User: The target is a chalcone isomerase domain-containing protein from Chryseobacterium.

Target sequence: MKNVFMLALIFCASFCFAQKEDLKKTIKEESIGGSLDFTKTIEEKYSSAPFIRFGDILYNKKDFAILFWGAKVKHLGIESLDEAIKLWEEIHKKKLTKSENKALKTGFETKFE

Starting minibinder: QDDDDDENLLIIKRVRLPSGVIVEVAKYPDNPNRGVVAVIQNDIVVFAAYFDLSKNPDGEVILVYIKNGITVTETVLVKDLLKSKKIQ

Predicted structure:
């Protein structure tokens, strides 16, 4: 019983790790020019709007695209904000500005359906 | 050039104008004298006018929006919007 339970826990941990690495690979592949790149979609949908309303903030479009990316990677299963930040900065090869960081945090921490 | 476009603003007031259109006053978090008056239609910002109360204490702005298929221009004072929920 003890050995079977330990083997089941090790198997579950290994499976979760493999799913997490596949998830990060997919996010890296899709965030620029793919299904997780919201920059163009936001510019097209709000082409005549100077700001996008979300909560109590008027967002510029660039930051709102980052907010939406944060929400999507949370939904897809990224477990922590620190992981999302590191992943975003790795993908885009730059550091988040203060406003971009707040937008990513807002999207990541907002519960969407 | 681009610097104002990169900042996000805190919404501090929401007012329905006599025309029925909703406007929101939003200010830069680090400069309470500067902000925008945003015209809201169908939950979308359709127009925004910038103000700076240090340069114009009344905050006079001209709003432009479509009502019943017609382009409307309307002058409002940020000072009045901040003190009242309705503007004539």
């Amino acid at each position: 019983m003890k050995n079977v339970f330990m083997l089941a826990l090790i198997f579950c941990a290994s499976f979760c790790f493999a799913q997490k690495e596949d998830l990060k690979k997919t996010i890296k592949e899709e965030s620029i020019g793919g299904s997780l790149d919201f920059t163009k979609t936001i510019e097209e949908k709000y082409s005549s709007a100077p700001f996008i309303r979300f909560g109590d903030i008027l967002y510029n479009k660039k930051d709102f695209a980052i907010l939406f990316w944060g929400a999507k990677v949370k939904h897809l299963g990224i477990e922590s904000l620190d992981e999302a930040i590191k992943l975003w900065e790795e993908i885009h090869k730059k550091k988040l500005t203060k406003s971009e960081n707040k937008a990513l945090k807002t999207g990541f921490e907002t519960k969407f359906e | 050039q681009d610097d104002d476009d990169d900042e996000n603003l805190l919404i501090i007031k929401r007012v329905r104008l006599p025309s029925g259109v909703i406007v929101e006053v939003a200010k830069y978090p680090d400069n309470p004298n500067r902000g925008v008056v945003a015209v809201i239609q169908n939950d979308i910002v359709v127009f925004a006018a910038y103000f700076d109360l240090s340069k114009n204490p009344d905050g006079e702005v001209i709003l432009v929006y479509i009502k019943n298929g017609i382009t409307v221009t309307e002058t409002v004072l940020v000072k009045d919007l901040l003190k009242s929920k309705k503007i004539q």

Reply: All structures and outcomes here are computed predictions, judged at the binding interface, rather than measurements.

User: What does L9K/V46W do to the binder?

Reply: It is predicted to weaken binding greatly. Like the leucine, K9 in the first strand rests against target F51 and pairs its backbone with target L58. Binder position 46 only grazes the target either way. The contacts don't explain the loss, though a charge beside an aromatic ring may be costly here.

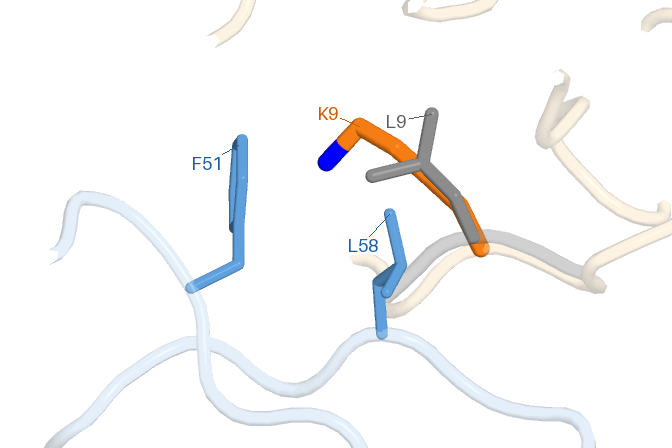
L9K beside target F51 and L58, with the old side chain gray, the new one orange and target residues blue. Here and below, any dashes link polar atoms that lie close in one sampled model; some don't hold up in repeat predictions, and the text doesn't count them.

User: What about L9T/E24L/V36L?

Reply: It ranks about level, so the starting design remains the parent. The smaller T9 loses target F51, which L36 still touches, and L24 gives up a salt bridge to target R53. Among other shifts, binder E7 gains a salt bridge to target K102, which may compensate.

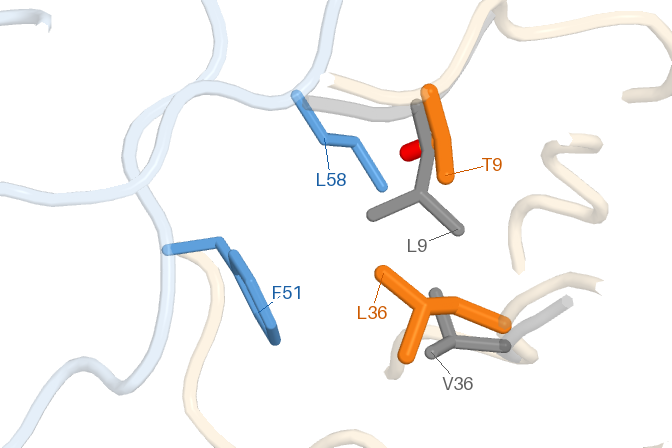
L9T and V36L near target F51 and L58.

User: And L9V/V36Y/V45M?

Reply: This is a large predicted loss. All three original side chains touch target F51, and V45 also meets target P50 and R53. The variant cannot be placed reliably, so crowding around that ring is only a guess.

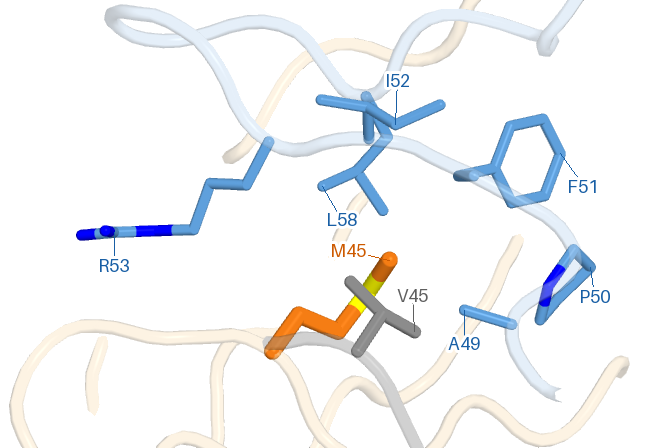
V45M with target A49 through R53 and L58.

User: How does D6K/N8S fare?

Reply: It ranks worse. In the binder's loop, K6 keeps the backbone hydrogen bond to target N60. S8 still bonds to target D63 and the N60 backbone, but loses asparagine's other bond to N60 and its packing against D63. Serine may be too short for the full network.

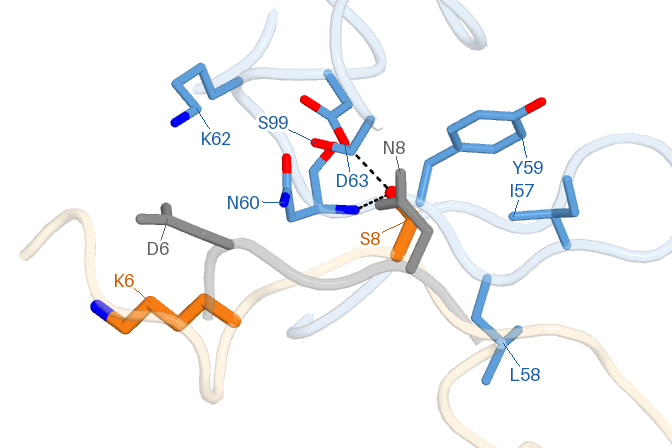
N8S and D6K near target Y59, N60 and D63.

User: What happens with D6E/L10A?

Reply: Predicted binding is essentially unchanged, and the parent stays. E6 preserves the backbone bond to target N60, while A10 largely withdraws from target D56 and I57. That suggests the leucine's packing contributes little.

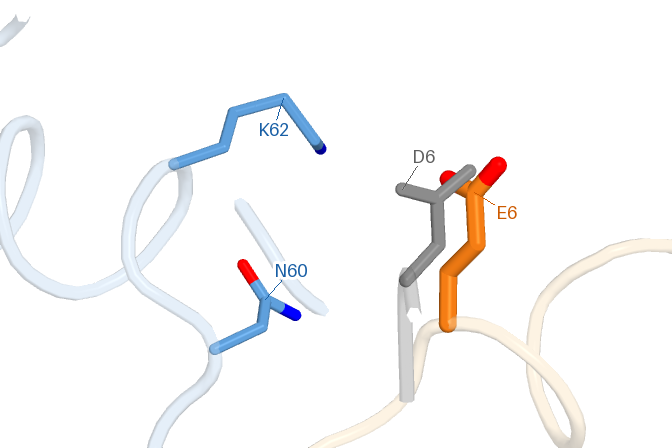
D6E beside target N60 and K62.

User: And E7Q/N8E/I11L?

Reply: It ranks far worse, with no dependable bound structure. In the parent, E7 is peripheral, N8 hydrogen-bonds to target N60 and D63, and I11 lies along target D56 through L58. A glutamate at position 8 might repel D63, but the trial doesn't isolate it.

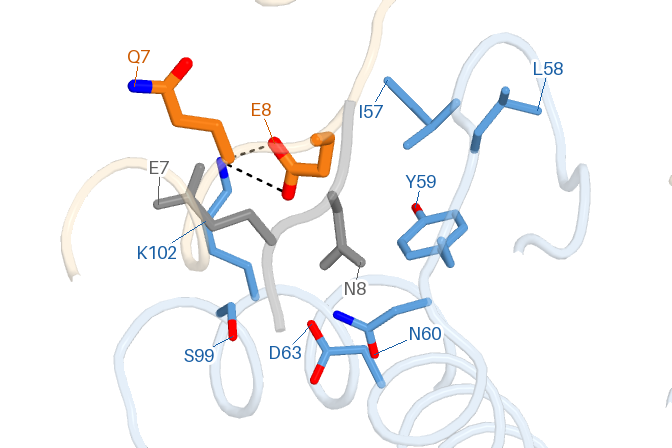
N8E and E7Q near target Y59, N60 and D63.

User: What does E24D/A26L do?

Reply: Binding is predicted to weaken sharply. In the parent's second strand, E24 forms a salt bridge with target R53 and A26 sits against target L58. The variant's placement is uncertain, but aspartate may fall short, or leucine may not fit in alanine's space.

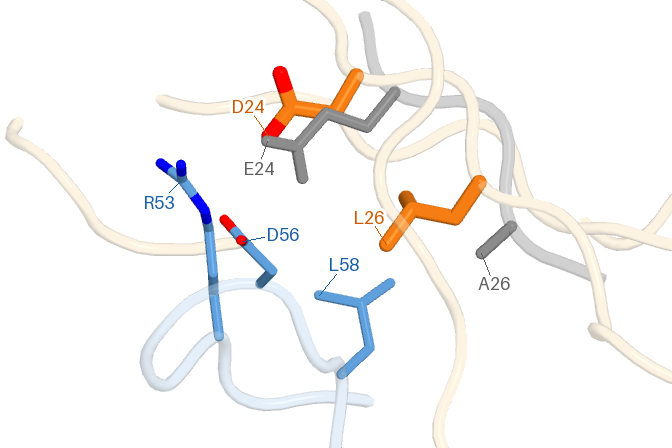
E24D and A26L with target R53, D56 and L58.

User: How about D6E/L9Y/F47A?

Reply: This is a predicted gain and becomes the parent. Y9 retains the contact with target F51 and the backbone pairing with target L58, now offering ring-to-ring packing. E6 lies against target N60, where aspartate made a backbone bond, and binder position 47 stays marginal. Tyrosine plausibly helps, though the effects cannot be separated.

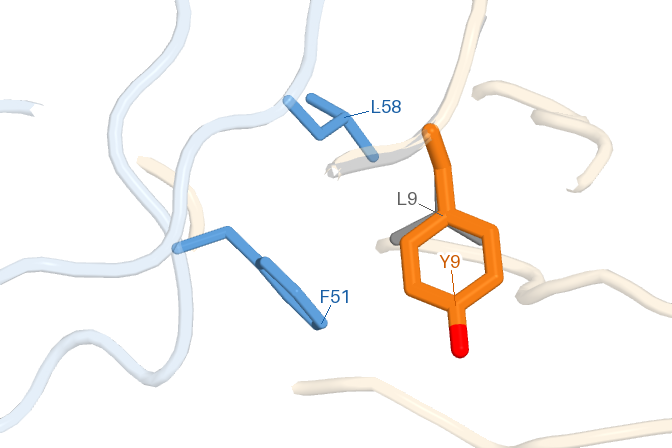
L9Y beside target F51 and L58.

User: What comes of Y50F/K85P?

Reply: It ranks better, and both substitutions carry forward. Binder F50, in the fourth strand, still meets target F51 without the hydroxyl, while loop position 85 has no consistent target contact before or after. Binder E24 and V36 lose packing against target R53 and F51, respectively, so the contacts leave the gain unexplained.

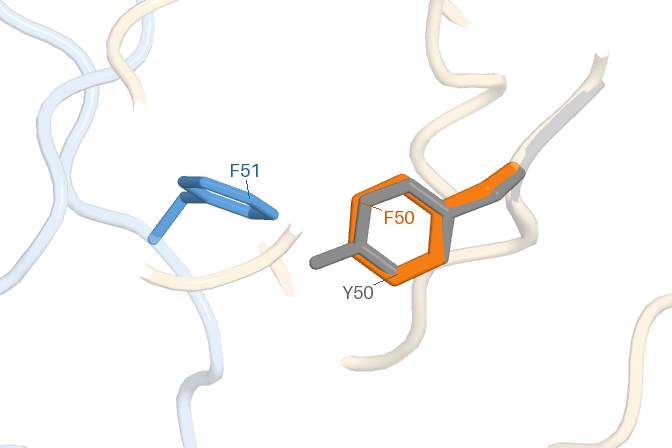
Y50F beside target F51.

User: And I11M/V46N?

Reply: The pair is predicted to weaken binding. M11 keeps the backbone bond to target D56 but loses isoleucine's packing along D56, I57 and L58, while binder position 46 stays at the fringe. Flexible methionine may settle less well here than a branched side chain.

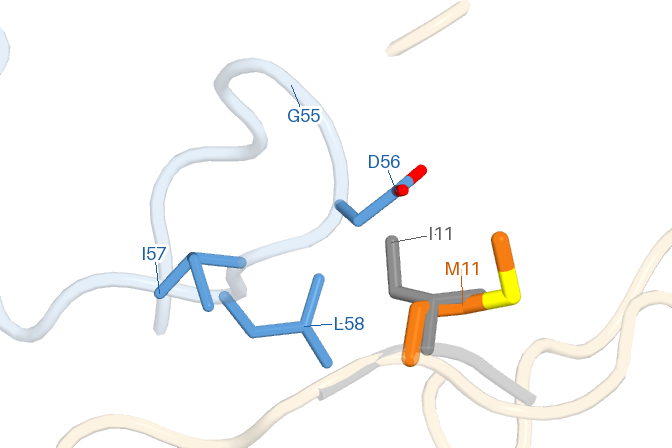
I11M with target G55 through L58.

User: What about E7I/L10Y?

Reply: The ranking hardly moves, so neither is kept. Binder position 7 still only brushes the target, and Y10 touches target I57 but loses D56. Position 10 again looks tolerant.

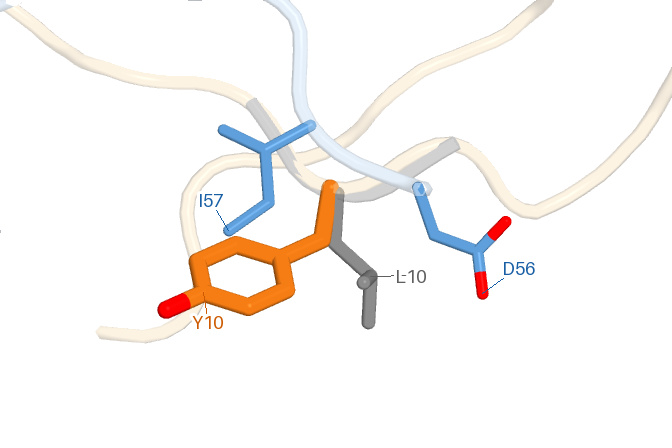
L10Y beside target D56 and I57.

User: How does N8S/Y9F compare?

Reply: It brings a large predicted loss. S8 again thins the network with target N60 and D63, while F9 keeps tyrosine's contacts. Binder V36 regains target F51, and binder L10 slips off target D56. Both trials containing serine 8 lose ground, which casts suspicion on it, but the missing tyrosine hydroxyl could also matter.

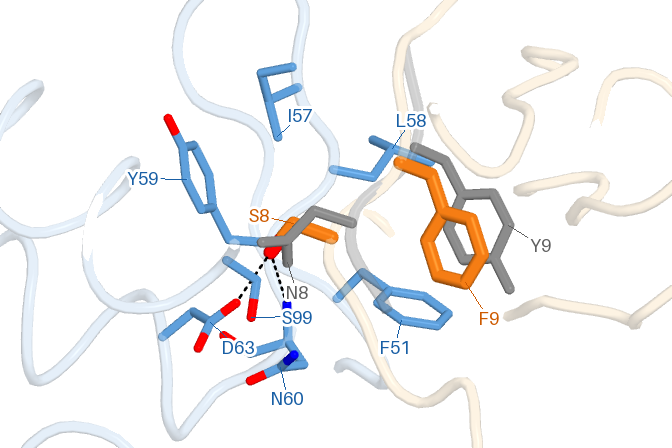
N8S and Y9F near target F51, L58, N60 and D63.

User: And D5K/E7T/V45W?

Reply: It ranks far below the parent and yields no trustworthy arrangement of the complex. The parent's D5 and E7 only skim the target, whereas V45 nestles against target P50, F51 and R53. Tryptophan may be too bulky there, although the loop's charge changes too.

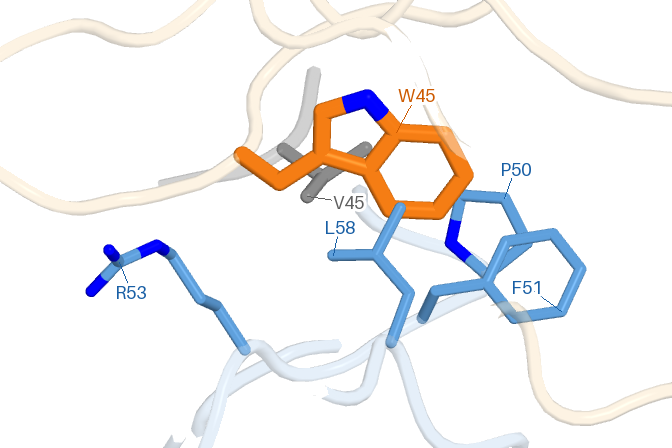
V45W among target P50, F51, R53 and L58.

User: What does Y9V/I44L do?

Reply: Predicted binding weakens greatly. V9 keeps its backbone pairing, but its side chain meets target L58 instead of F51, perhaps for lack of reach. Binder position 44 stays marginal, E6 loses a backbone bond to target N60, and V36 regains contact with target F51.

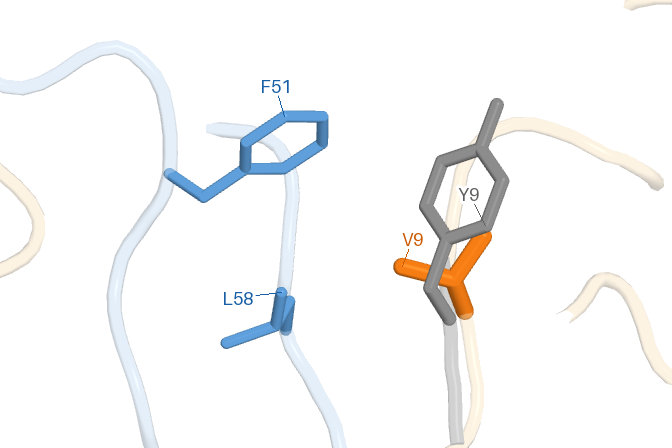
Y9V beside target F51 and L58.

User: What about E24Y/Y28N?

Reply: It is predicted to strengthen binding and becomes the parent. Y24 gives up the salt bridge to target R53, and binder position 28 has no stable target contact either way. However, R53 now touches binder I11, pairs backbones with binder D43 in place of an earlier hydrogen bond, and no longer sits near the like charge of binder R14. Binder I44 also gains target Y46, while I11 leaves target I57. The benefit may come indirectly from this rearrangement.

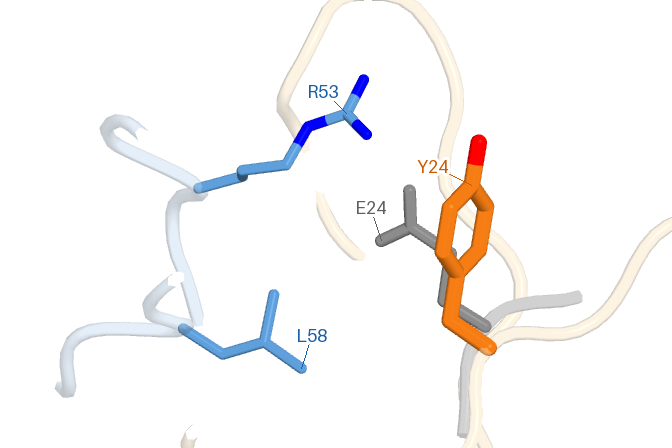
E24Y near target R53 and L58.

User: How does N8Y/I11L fare?

Reply: It ranks worse. L11 preserves isoleucine's contacts, but Y8 trades the hydrogen bonds to target N60 and D63 for packing against target I57, S99 and K102. Binder E6 also loses its bond to N60, while binder D30 meets target K98. The new packing apparently cannot replace the polar network.

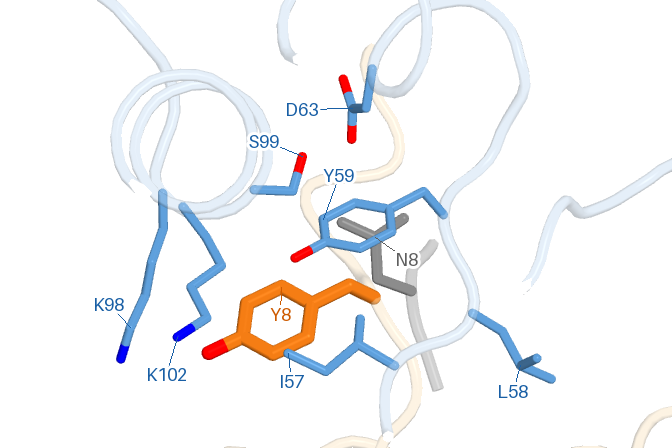
N8Y among target I57, D63, S99 and K102.

User: And Y9H/Y24H?

Reply: The predicted loss is large. H9 keeps the contacts with target F51 and L58, and H24 loses only a faint touch on target R53. These contacts explain little, though histidine's smaller, polar ring may suit F51 less well.

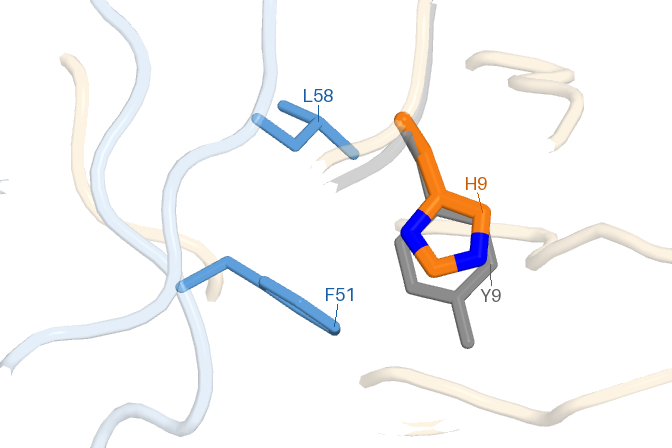
Y9H beside target F51 and L58.

User: Which design is best overall, and what does this target want?

Reply: The best carries D6E/L9Y/E24Y/Y28N/F47A/Y50F/K85P. It ranks far better than the start, with a confidently predicted interface.

Its sequence: QDDDDEENYLIIKRVRLPSGVIVYVAKNPDNPNRGVVAVIQNDIVVAAAFFDLSKNPDGEVILVYIKNGITVTETVLVKDLLKSPKIQ

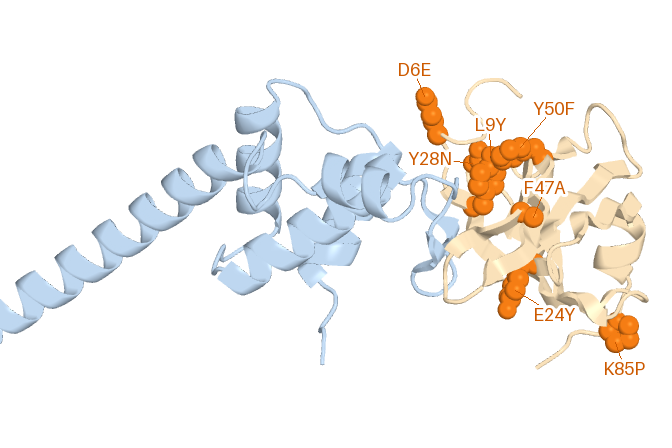
The final complex, with the target pale blue, the binder pale orange and side chains that differ from the start as orange spheres.

The predictions favor backbone pairing of binder positions 9, 11, 43 and 45 with target L58, D56, R53 and F51, respectively. Side-chain preferences are inferences, since every trial combines substitutions. They point to asparagine at binder position 8 for target N60 and D63, tyrosine at 9 and phenylalanine at 50 against target F51, and a branched hydrophobic residue at 11. Compact A26 and V45 fit against target L58, and binder D43 supplies a salt bridge to target R53.

Binder position 10 appears tolerant, and the salt bridge from 24 dispensable. The predictions argue against replacing N8, putting lysine, valine or histidine at 9, using methionine at 11, or adding bulk at 26 or 45.